# Minibinder variants against a GNAT family N-acetyltransferase

The target is a GNAT family N-acetyltransferase, and the binder is a 77-residue helical minibinder.

Target sequence: MNRAAWRIVTIRERPDLVPLVANWLWDAFWHPNGHPLEEVREILRECTAEVGTPQSFVLMAGEVPCGTASFVAADLEIRNEIGPWLAGVYVVPEARGQGCAQRLIETVEDAARDAGHNALFLYTHDAQKLYAALGWYVIEETVDAHRPVSIMRRDL

Starting binder sequence: QESEEAYDAAYQVNQLIFRLQVSLGNGTRSPEKLLEKLEKVVEKAEEVNKEYGLMPETFEKIQERQETLRKAIEAAL

The two are predicted to dock like this:
């Protein structure tokens, strides 16, 4: 294997990555729901916090971006009273199955811990087992947009 | 009762409002830009109502949320 090591950068440090990361998230999560691509770019441009929310992280393999995850104050409207949140976890298809998601998730957990939070939240339609294996647990089952979702918590 | 398409369209409008509310709370965007974007969401809500025929109470609640957010943005100017 090439000596290229994984490293994490922030969108604040690398705003040039906004177009690429926005396309990933828009295509994976928001395109079918009518969110404009420019809105996704604007949300990422807001991720300028040095400590706390909002931040967005990119996993780099050498100079190649391979995935992203975000640390945000609010994510699920029907539970906007809890936070902060892990959101927008995405790994490119060619990098899957190598622990990239775990590294990104742990990065956001560390950022939340460094910001003094006792807990981190997420919601998911179908990835409960992935997060459970990483120490997250379900705190609520509910419905959003007519789809079942699990809200999960990570103690920090 | 609203159709599934009308429900989905109203849901998307409400998500746009929510994202602007989050942006205001983050404090990372100017209130002037947020107000500009809110006006675009107001136009979108009117288009959705015209195209899908939202239930009056659904559209009225969207309008109330938009006005509440507008006042909050204007207070930050």
């Amino acid at each position: 294997m090439n000596r290229a090591a994984w490293r994490i950068v922030t969108i604040r440090e690398r705003p040039d990555l906004v177009p690429l990361v926005a396309n990933w998230l828009w295509d994976a999560f928001w395109h079918p729901n009518g969110h404009p691509l420019e809105e996704v770019r604007e949300i990422l441009r807001e991720c300028t916090a040095e400590v706390g929310t909002p931040q967005s992280f990119v996993l780099m393999a050498g100079e190649v971006p391979c995935g992203t995850a975000s640390f945000v104050a609010a994510d699920l409207e029907i539970r906007n009273e809890i936070g902060p949140w892990l959101a927008g976890v995405y790994v490119v298809p060619e990098a899957r199955g190598q622990g990239c998601a775990q590294r990104l998730i742990e990065t956001v957990e560390d950022a939340a811990r460094d910001a003094g939070h006792n807990a981190l939240f997420l919601y998911t339609h179908d990835a409960q087992k992935l997060y459970a294996a990483l120490g997250w647990y379900v705190i609520e089952e509910t419905v959003d947009a007519h789809r079942p979702v699990s809200i999960m918590r990570r103690d920090l | 009762q609203e159709s599934e398409e009308a429900y989905d369209a109203a849901y998307q409008v409400n998500q746009l409002i929510f994202r602007l509310q989050v942006s205001l709370g983050n404090g990372t965007r100017s209130p002037e830009k947020l107000l500009e974007k809110l006006e675009k969401v107001v136009e979108k809500a009117e288009e959705v109502n015209k195209e899908y025929g939202l239930m009056p109470e659904t559209f009225e609640k969207i309008q109330e949320r938009q006005e509440t957010l507008r006042k909050a943005i204007e207070a930050a100017l």

All structures and binding outcomes below were computed from models of the interface; none has been measured in an experiment.

## 1. R19K

The first variant carried one replacement in helix 1 of the binder, R19K. In the parent, here the starting design, R19 formed a salt bridge with the target's D75, an acidic residue in a loop. Lysine keeps the positive charge but has a smaller head group that can form fewer hydrogen bonds.

Predicted binding was weaker, and the parent was kept. The model gave no dependable placement for K19, so no new contact can be described. Since the charge was conserved, charge alone probably did not account for what R19 contributed; arginine's larger, hydrogen-bond-rich head group may have mattered too.

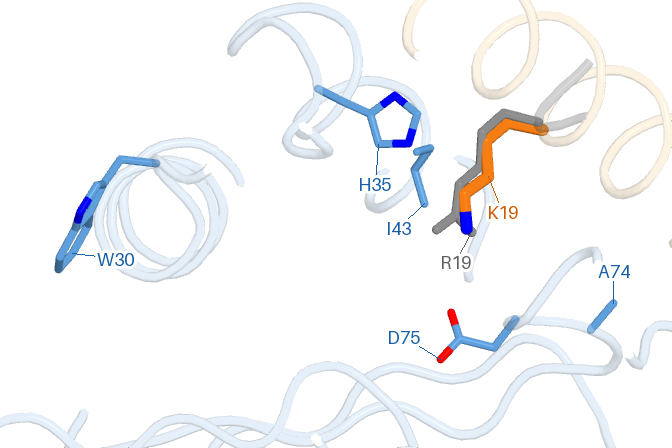
Close-up of R19K with the target's W30, H35, I43, A74 and D75; the old side chain is gray, the new one orange and the target's residues blue. Here and below, any dashes link polar atoms that lie close in one sampled model; the description keeps to bonds found in a majority of the models.

## 2. K37N and R65A

This variant changed two positions on the starting design. K37, in helix 2, formed a salt bridge with the target's E39, and R65, in helix 3, formed one with the target's E77. K37N put a shorter, uncharged polar side chain in the first place, and R65A left only a methyl group in the second.

Predicted binding was stronger, so this variant became the parent, with N37 and A65 carried forward. Neither new residue held a lasting contact with the target. Two salt bridges had gone and the prediction still improved, which the contacts do not explain. The two replacements came together, so neither can be credited separately.

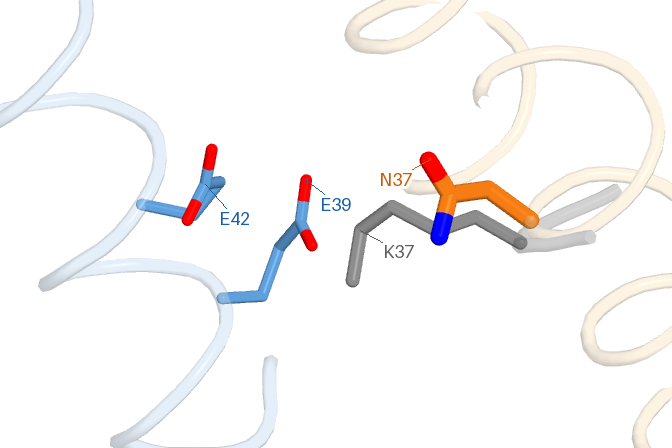
Close-up of K37N with the target's E39 and E42.

## 3. Q12I and Q15S

Both replacements fell in helix 1. In the new parent, Q12 packed against the target's G34, and Q15 made a hydrogen bond to the target's E77. Q12I swapped a polar side chain for a branched, nonpolar one, while Q15S kept a polar group on a much shorter side chain.

The pair was expected to hurt binding, and the parent stayed in place. I12 packed against the target's N33 instead of G34, and S15 made only slight contact with H35. Y7, elsewhere in helix 1, also lost its packing on the target's A145. Serine's short reach probably explains the missing hydrogen bond to E77, but the contribution of each replacement to the weaker prediction remains unresolved.

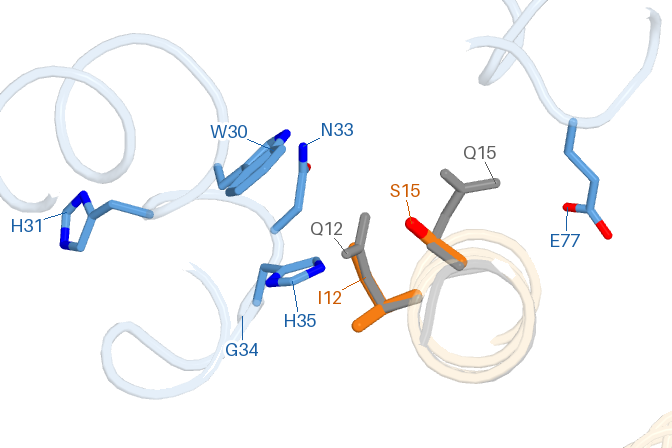
Close-up of Q12I and Q15S with the target's W30, H31, N33, G34, H35 and E77.

## 4. Y7N and F18I

Here two aromatic residues of helix 1 were replaced. Y7 packed against the target's A145 and H146. F18 lay over a loop stretch of the target, touching A74, D75, L76 and E77. Y7N brought in a small polar side chain; F18I stayed nonpolar but lost the ring.

Predicted binding was much weaker, and the parent was unchanged. Neither N7 nor I18 could be placed with any assurance, so their contacts are unknown. Both replacements removed an aromatic ring, and that shared loss of flat, nonpolar surface is a plausible reason, though the variant cannot say which ring mattered more.

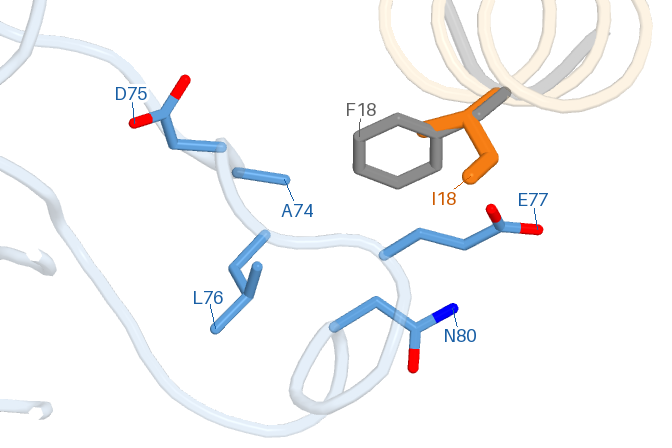
Close-up of F18I, laid onto the parent's pose, with the target's A74, D75, L76, E77 and N80.

## 5. S23R

S23, in helix 1 of the binder, made a hydrogen bond to E46 in a target helix. S23R replaced this small polar residue with a long, positively charged one, facing a part of the target that also contains the acidic residues E39 and E42.

Predicted binding was much weaker, and the parent, with S23, was retained. The model did not settle on a reliable position for R23. Opposite charges would ordinarily favor an arginine beside these glutamates, so simple charge matching does not explain the result, and there are no trustworthy contacts to fill the gap.

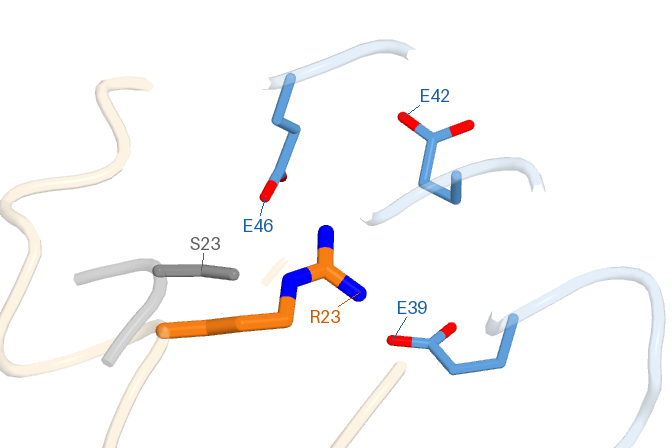
Close-up of S23R, laid onto the parent's pose, with the target's E39, E42 and E46.

## 6. Q12L and A65K

Q12L placed a nonpolar side chain in helix 1, where Q12 had packed against the target's G34. A65K returned a positive charge to helix 3, at a position where A65 had no lasting contact.

This variant was predicted to bind more strongly and became the parent, with L12 and K65 carried forward alongside N37. L12 packed against both G34 and H35 of the target, and K65 formed a salt bridge with E77. The binder's R29, in the loop after helix 1, also gained packing on the target's E42. Leucine's nonpolar surface and lysine's charge both seem suited to their new neighbors, but the gain belongs to the pair.

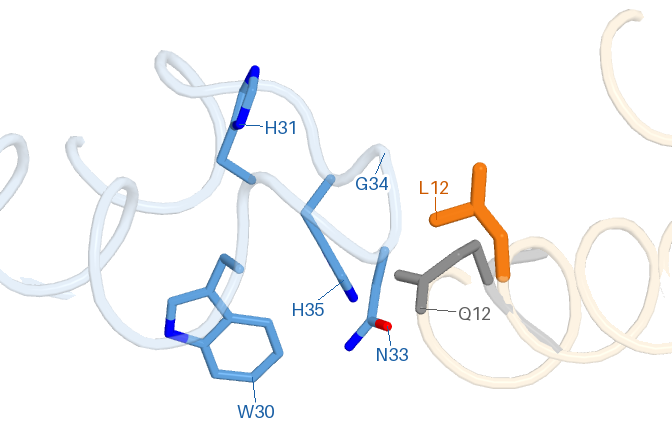
Close-up of Q12L with the target's W30, H31, N33, G34 and H35.

## 7. S23R and R29M

S23R appeared again, now on the parent with L12 and K65 and together with R29M. S23 made its hydrogen bond to the target's E46. R29, in the loop, formed salt bridges with E39 and E46 and packed against E42 and E46. Methionine is long and flexible like arginine but carries no charge.

Predicted binding was weaker, and the parent stood. R23 was placed this time, forming salt bridges with E42 and E46 and packing against I43, while M29 made only a faint contact with E46. The binder's E4 lost a hydrogen bond to H146, and T28 lost its packing on P54. Uncharged M29 could not replace R29's salt bridges, which may have offset what R23 added.

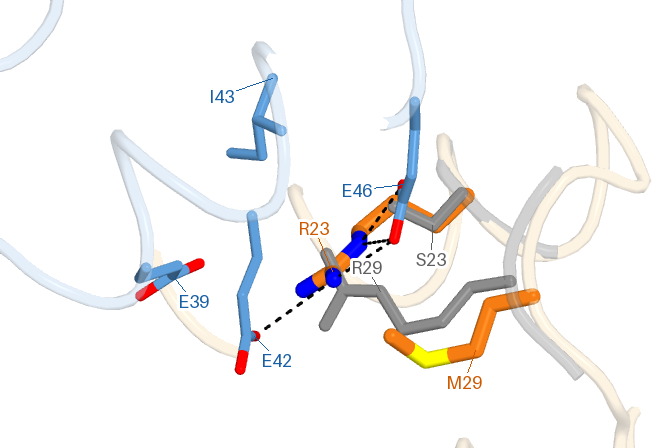
Close-up of S23R and R29M with the target's E39, E42, I43 and E46.

## 8. F18K and K65N

F18, in helix 1, packed across the target's A74, D75, L76 and E77, and K65, in helix 3, formed a salt bridge with E77. F18K exchanged the aromatic ring for a flexible charged chain; K65N exchanged a charged side chain for a shorter neutral one.

The combination was expected to hurt binding badly, and the parent was kept. No trustworthy position emerged for either K18 or N65. A lysine at 18 might have been drawn to the nearby acidic residues, but it lacks the phenylalanine's broad nonpolar ring, a likely part of the problem. The share due to K65N cannot be separated.

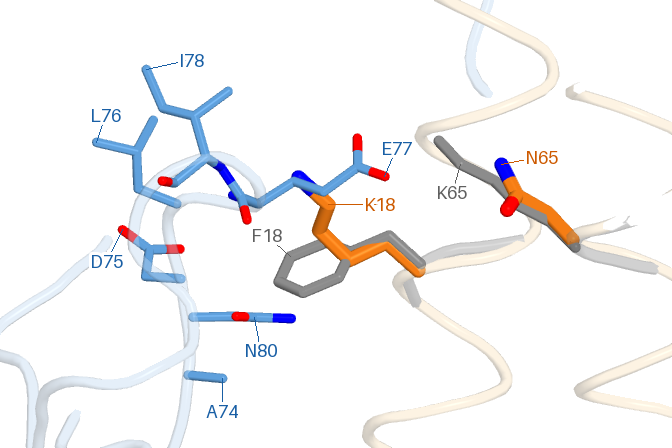
Close-up of F18K and K65N, laid onto the parent's pose, with the target's A74, D75, L76, E77, I78 and N80.

## 9. N26Q

N26 sits near the end of helix 1 and packed against the target's P54, a loop residue. N26Q kept the same amide group and lengthened the side chain by one carbon.

Predicted binding was essentially unchanged, and the parent, with N26, remained the reference. Q26 packed against P54 just as N26 had. The similar chemistry of the two side chains probably explains the small effect, and this position seems to tolerate the extra length.

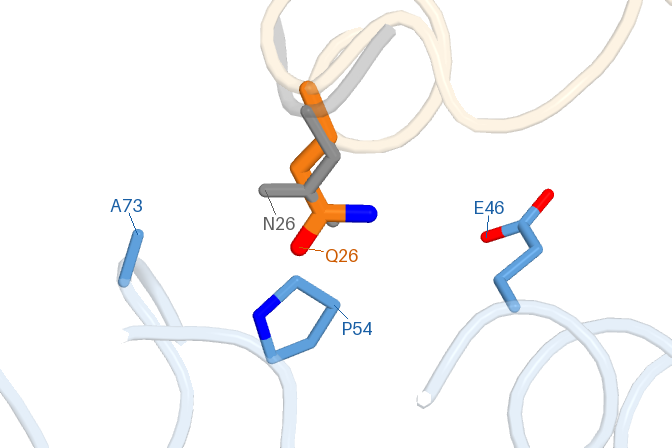
Close-up of N26Q with the target's E46, P54 and A73.

## 10. Y11L and L12F

These neighboring replacements were in helix 1. Y11 made a hydrogen bond to the target's D144 and packed against D144 and A145. L12 packed against G34 and H35. Y11L removed the aromatic ring and its hydroxyl, while L12F put a larger aromatic side chain where leucine had been.

Predicted binding fell sharply, and the parent did not change. Neither L11 nor F12 had a position that could be relied on. Leucine cannot make the side-chain hydrogen bond that Y11 made to D144, which offers a partial explanation; whether F12 was also harmful cannot be told from this pair.

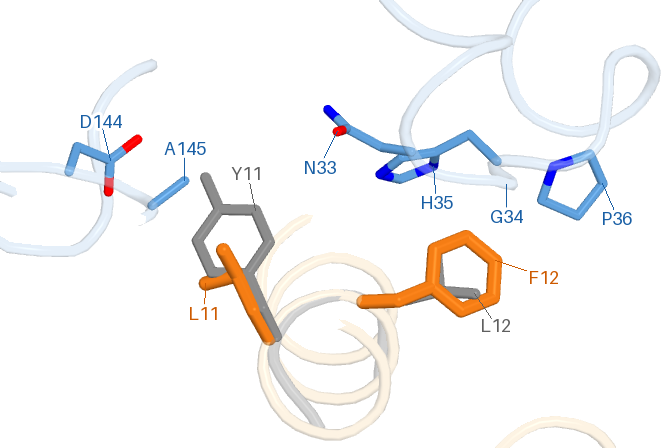
Close-up of Y11L and L12F, laid onto the parent's pose, with the target's N33, G34, H35, P36, D144 and A145.

## 11. Y11R

Position 11 was changed again, this time by itself. The parent's Y11 combined a hydrogen bond to the target's D144 with packing on D144 and A145. Y11R offered a positive charge to the acidic D144 in place of an aromatic ring.

The replacement was predicted to weaken binding greatly, so Y11 stayed in the parent. R11 did form a salt bridge with D144 and packed against A145, but the binder's E4 lost its hydrogen bond to H146. Pairing opposite charges was evidently not enough in the model; the lost aromatic ring is a plausible reason.

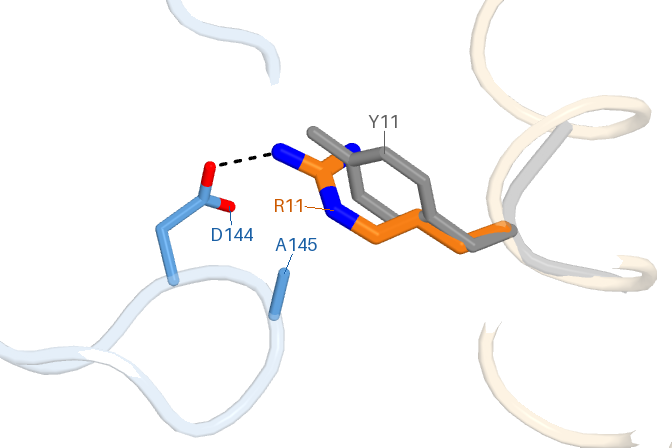
Close-up of Y11R with the target's D144 and A145.

## 12. L16V

L16, in helix 1, packed against the target's H35. L16V was a conservative replacement, keeping the side chain nonpolar but making it one carbon smaller.

Even so, predicted binding was much weaker, and the parent kept L16. V16 still packed against H35. Elsewhere, L12 gained packing on the target's N33, and N26 lost its packing on P54. Valine's smaller size may have left the interface less well filled, but these modest contact changes do not fully explain so large a drop.

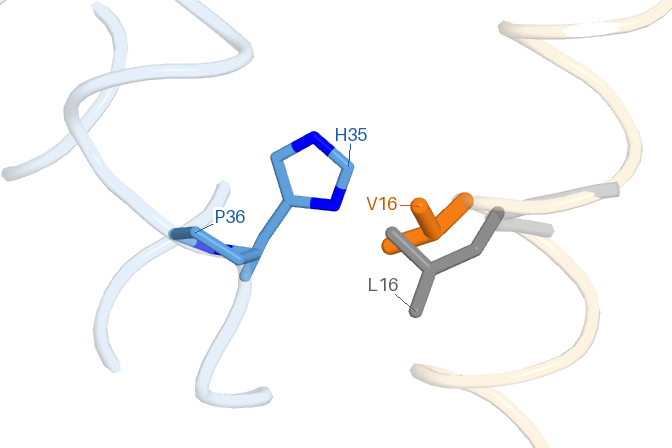
Close-up of L16V with the target's H35 and P36.

## 13. Y7L and L20N

Y7 packed against the target's A145 and H146, while L20, also in helix 1, made only marginal contact with E39. Y7L kept a nonpolar side chain without the ring or hydroxyl, and L20N replaced a nonpolar residue with a polar one.

Predicted binding was far weaker, and the parent was retained. L7 still packed against H146 but no longer against A145, and N20 had no lasting contact. F18 gained packing on N80, whereas E4 lost its hydrogen bond to H146 and N26 its packing on P54. Leucine's lack of an aromatic ring may have contributed, but L20N could have done harm as well.

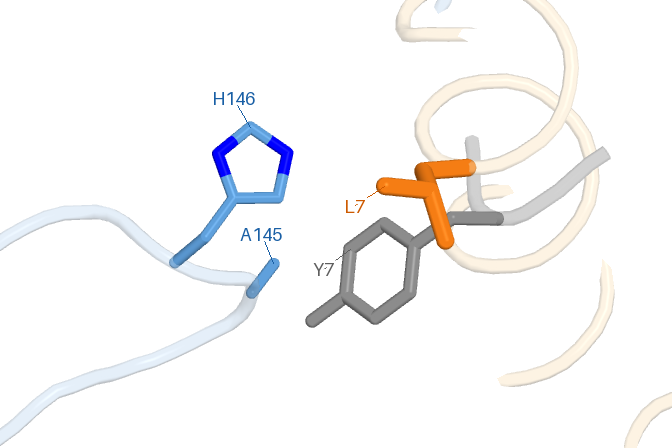
Close-up of Y7L with the target's A145 and H146.

## 14. Y7T and L12Q

Y7T put a small polar side chain where Y7 had packed against the target's A145 and H146. L12Q brought back the starting design's glutamine where L12 had packed against G34 and H35.

The pair was expected to hurt binding severely, and the parent went forward unchanged. The model was unsure where both T7 and Q12 belonged. Each replacement reduced nonpolar surface, and threonine also removed the ring, so weaker packing is a reasonable inference. The separate effects remain unknown.

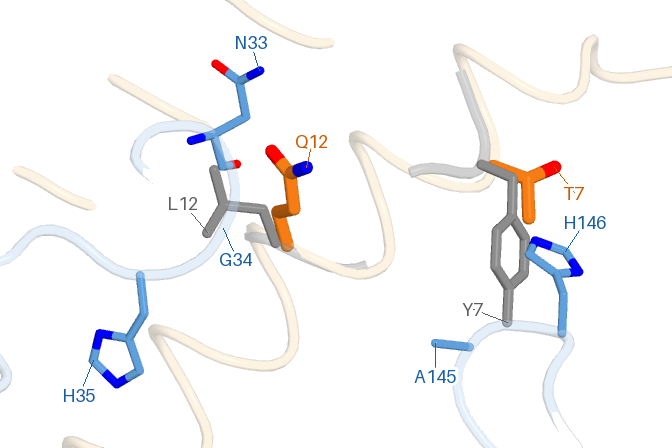
Close-up of Y7T and L12Q with the target's N33, G34, H35, A145 and H146.

## 15. Q15L and R19V

Q15 made light contact with the target's H35 and E77. R19 did more: it packed against W30 and I43, formed a salt bridge with D75 and made a hydrogen bond to D75's backbone. Q15L and R19V replaced both polar side chains of helix 1 with nonpolar ones.

Predicted binding was much weaker, leaving the parent as it was. Neither L15 nor V19 was placed convincingly. Valine has no charge to pair with D75, so the loss of R19 is a likely contributor, although Q15L could also have played a part.

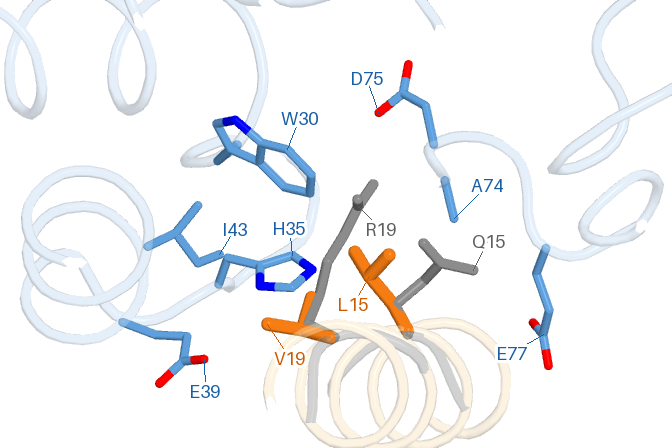
Close-up of Q15L and R19V, laid onto the parent's pose, with the target's W30, H35, E39, I43, A74, D75 and E77.

## 16. S23R

S23R was now tried alone on the parent with L12, N37 and K65, with R29 left intact. As before, S23 made a hydrogen bond to the target's E46.

Predicted binding was far stronger, and R23 was carried into a new parent. R23 formed salt bridges with E42 and E46 and packed against I43. Around it, R29 gained a salt bridge with E42 but lost the one with E39, N37 gained a hydrogen bond to E42, and T28 gained one to the backbone of E46. R19 lost its packing on I43, and T28 its packing on P54. The likely reason is charge: R23 and R29 together faced a cluster of acidic residues. Why the same replacement fared badly on the earlier parent, which had Q12 and A65, is not clear.

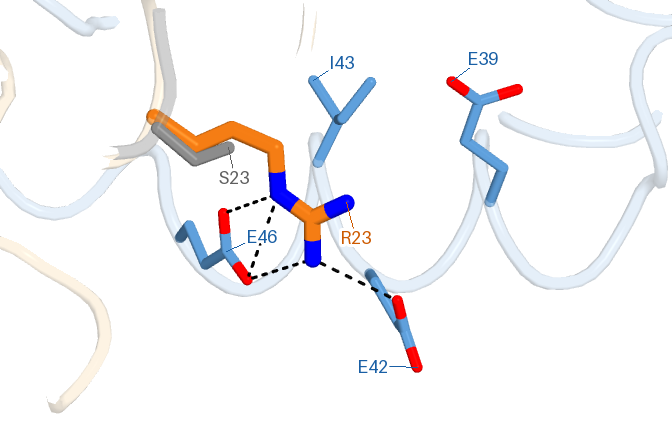
Close-up of S23R with the target's E39, E42, I43 and E46.

The best design overall was this S23R variant. It differs from the starting design by Q12L, S23R, K37N and R65K, and its predicted binding is far stronger.

Best binder sequence: QESEEAYDAAYLVNQLIFRLQVRLGNGTRSPEKLLENLEKVVEKAEEVNKEYGLMPETFEKIQEKQETLRKAIEAAL

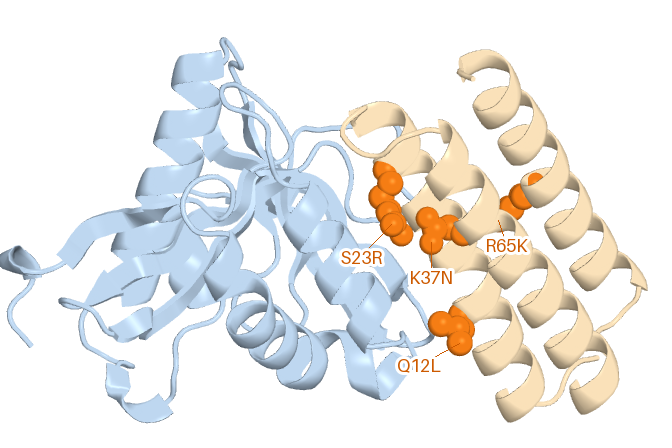
The whole final complex, with the target in pale blue, the binder in pale orange and the side chains that differ from the start shown as orange spheres.

## What this target wants from a binder

The predictions favor a binder whose first helix carries most of the interface. At one end, aromatic side chains suit positions 7 and 11, near the target's D144, A145 and H146. Y11 has the clearer support, since Y11R alone was predicted to be much worse despite its salt bridge with D144. Every replacement of Y7 also did badly, but always with a partner. F18 likewise appears to need its aromatic ring over A74 to E77, with the same reservation.

Between these, a medium-sized nonpolar residue seems to suit position 12 beside G34 and H35, though L12 was never tested alone. Leucine is favored at 16, where even valine was costly. Q15 is best left polar and long enough to reach E77, a tentative lesson because both of its replacements came in pairs.

Charge matters most opposite the target's acidic residues. Arginine is favored at 19, facing D75, and lysine was not an adequate substitute. At 23 and 29, a pair of arginines suits E42 and E46: on the same parent, S23R was predicted to help greatly with R29 present and to hurt with M29. The benefit of R23 still depends on its surroundings, as its first trial showed.

Other positions are less demanding or less certain. N26 and Q26 were predicted to be nearly equivalent beside P54. Asparagine at 37 and lysine at 65, the latter paired with E77, belong to the best design, but neither was isolated. Overall, the predictions advise against removing the aromatic residues of helix 1, trimming L16, or giving up the arginines that face D75 and the E42 and E46 cluster.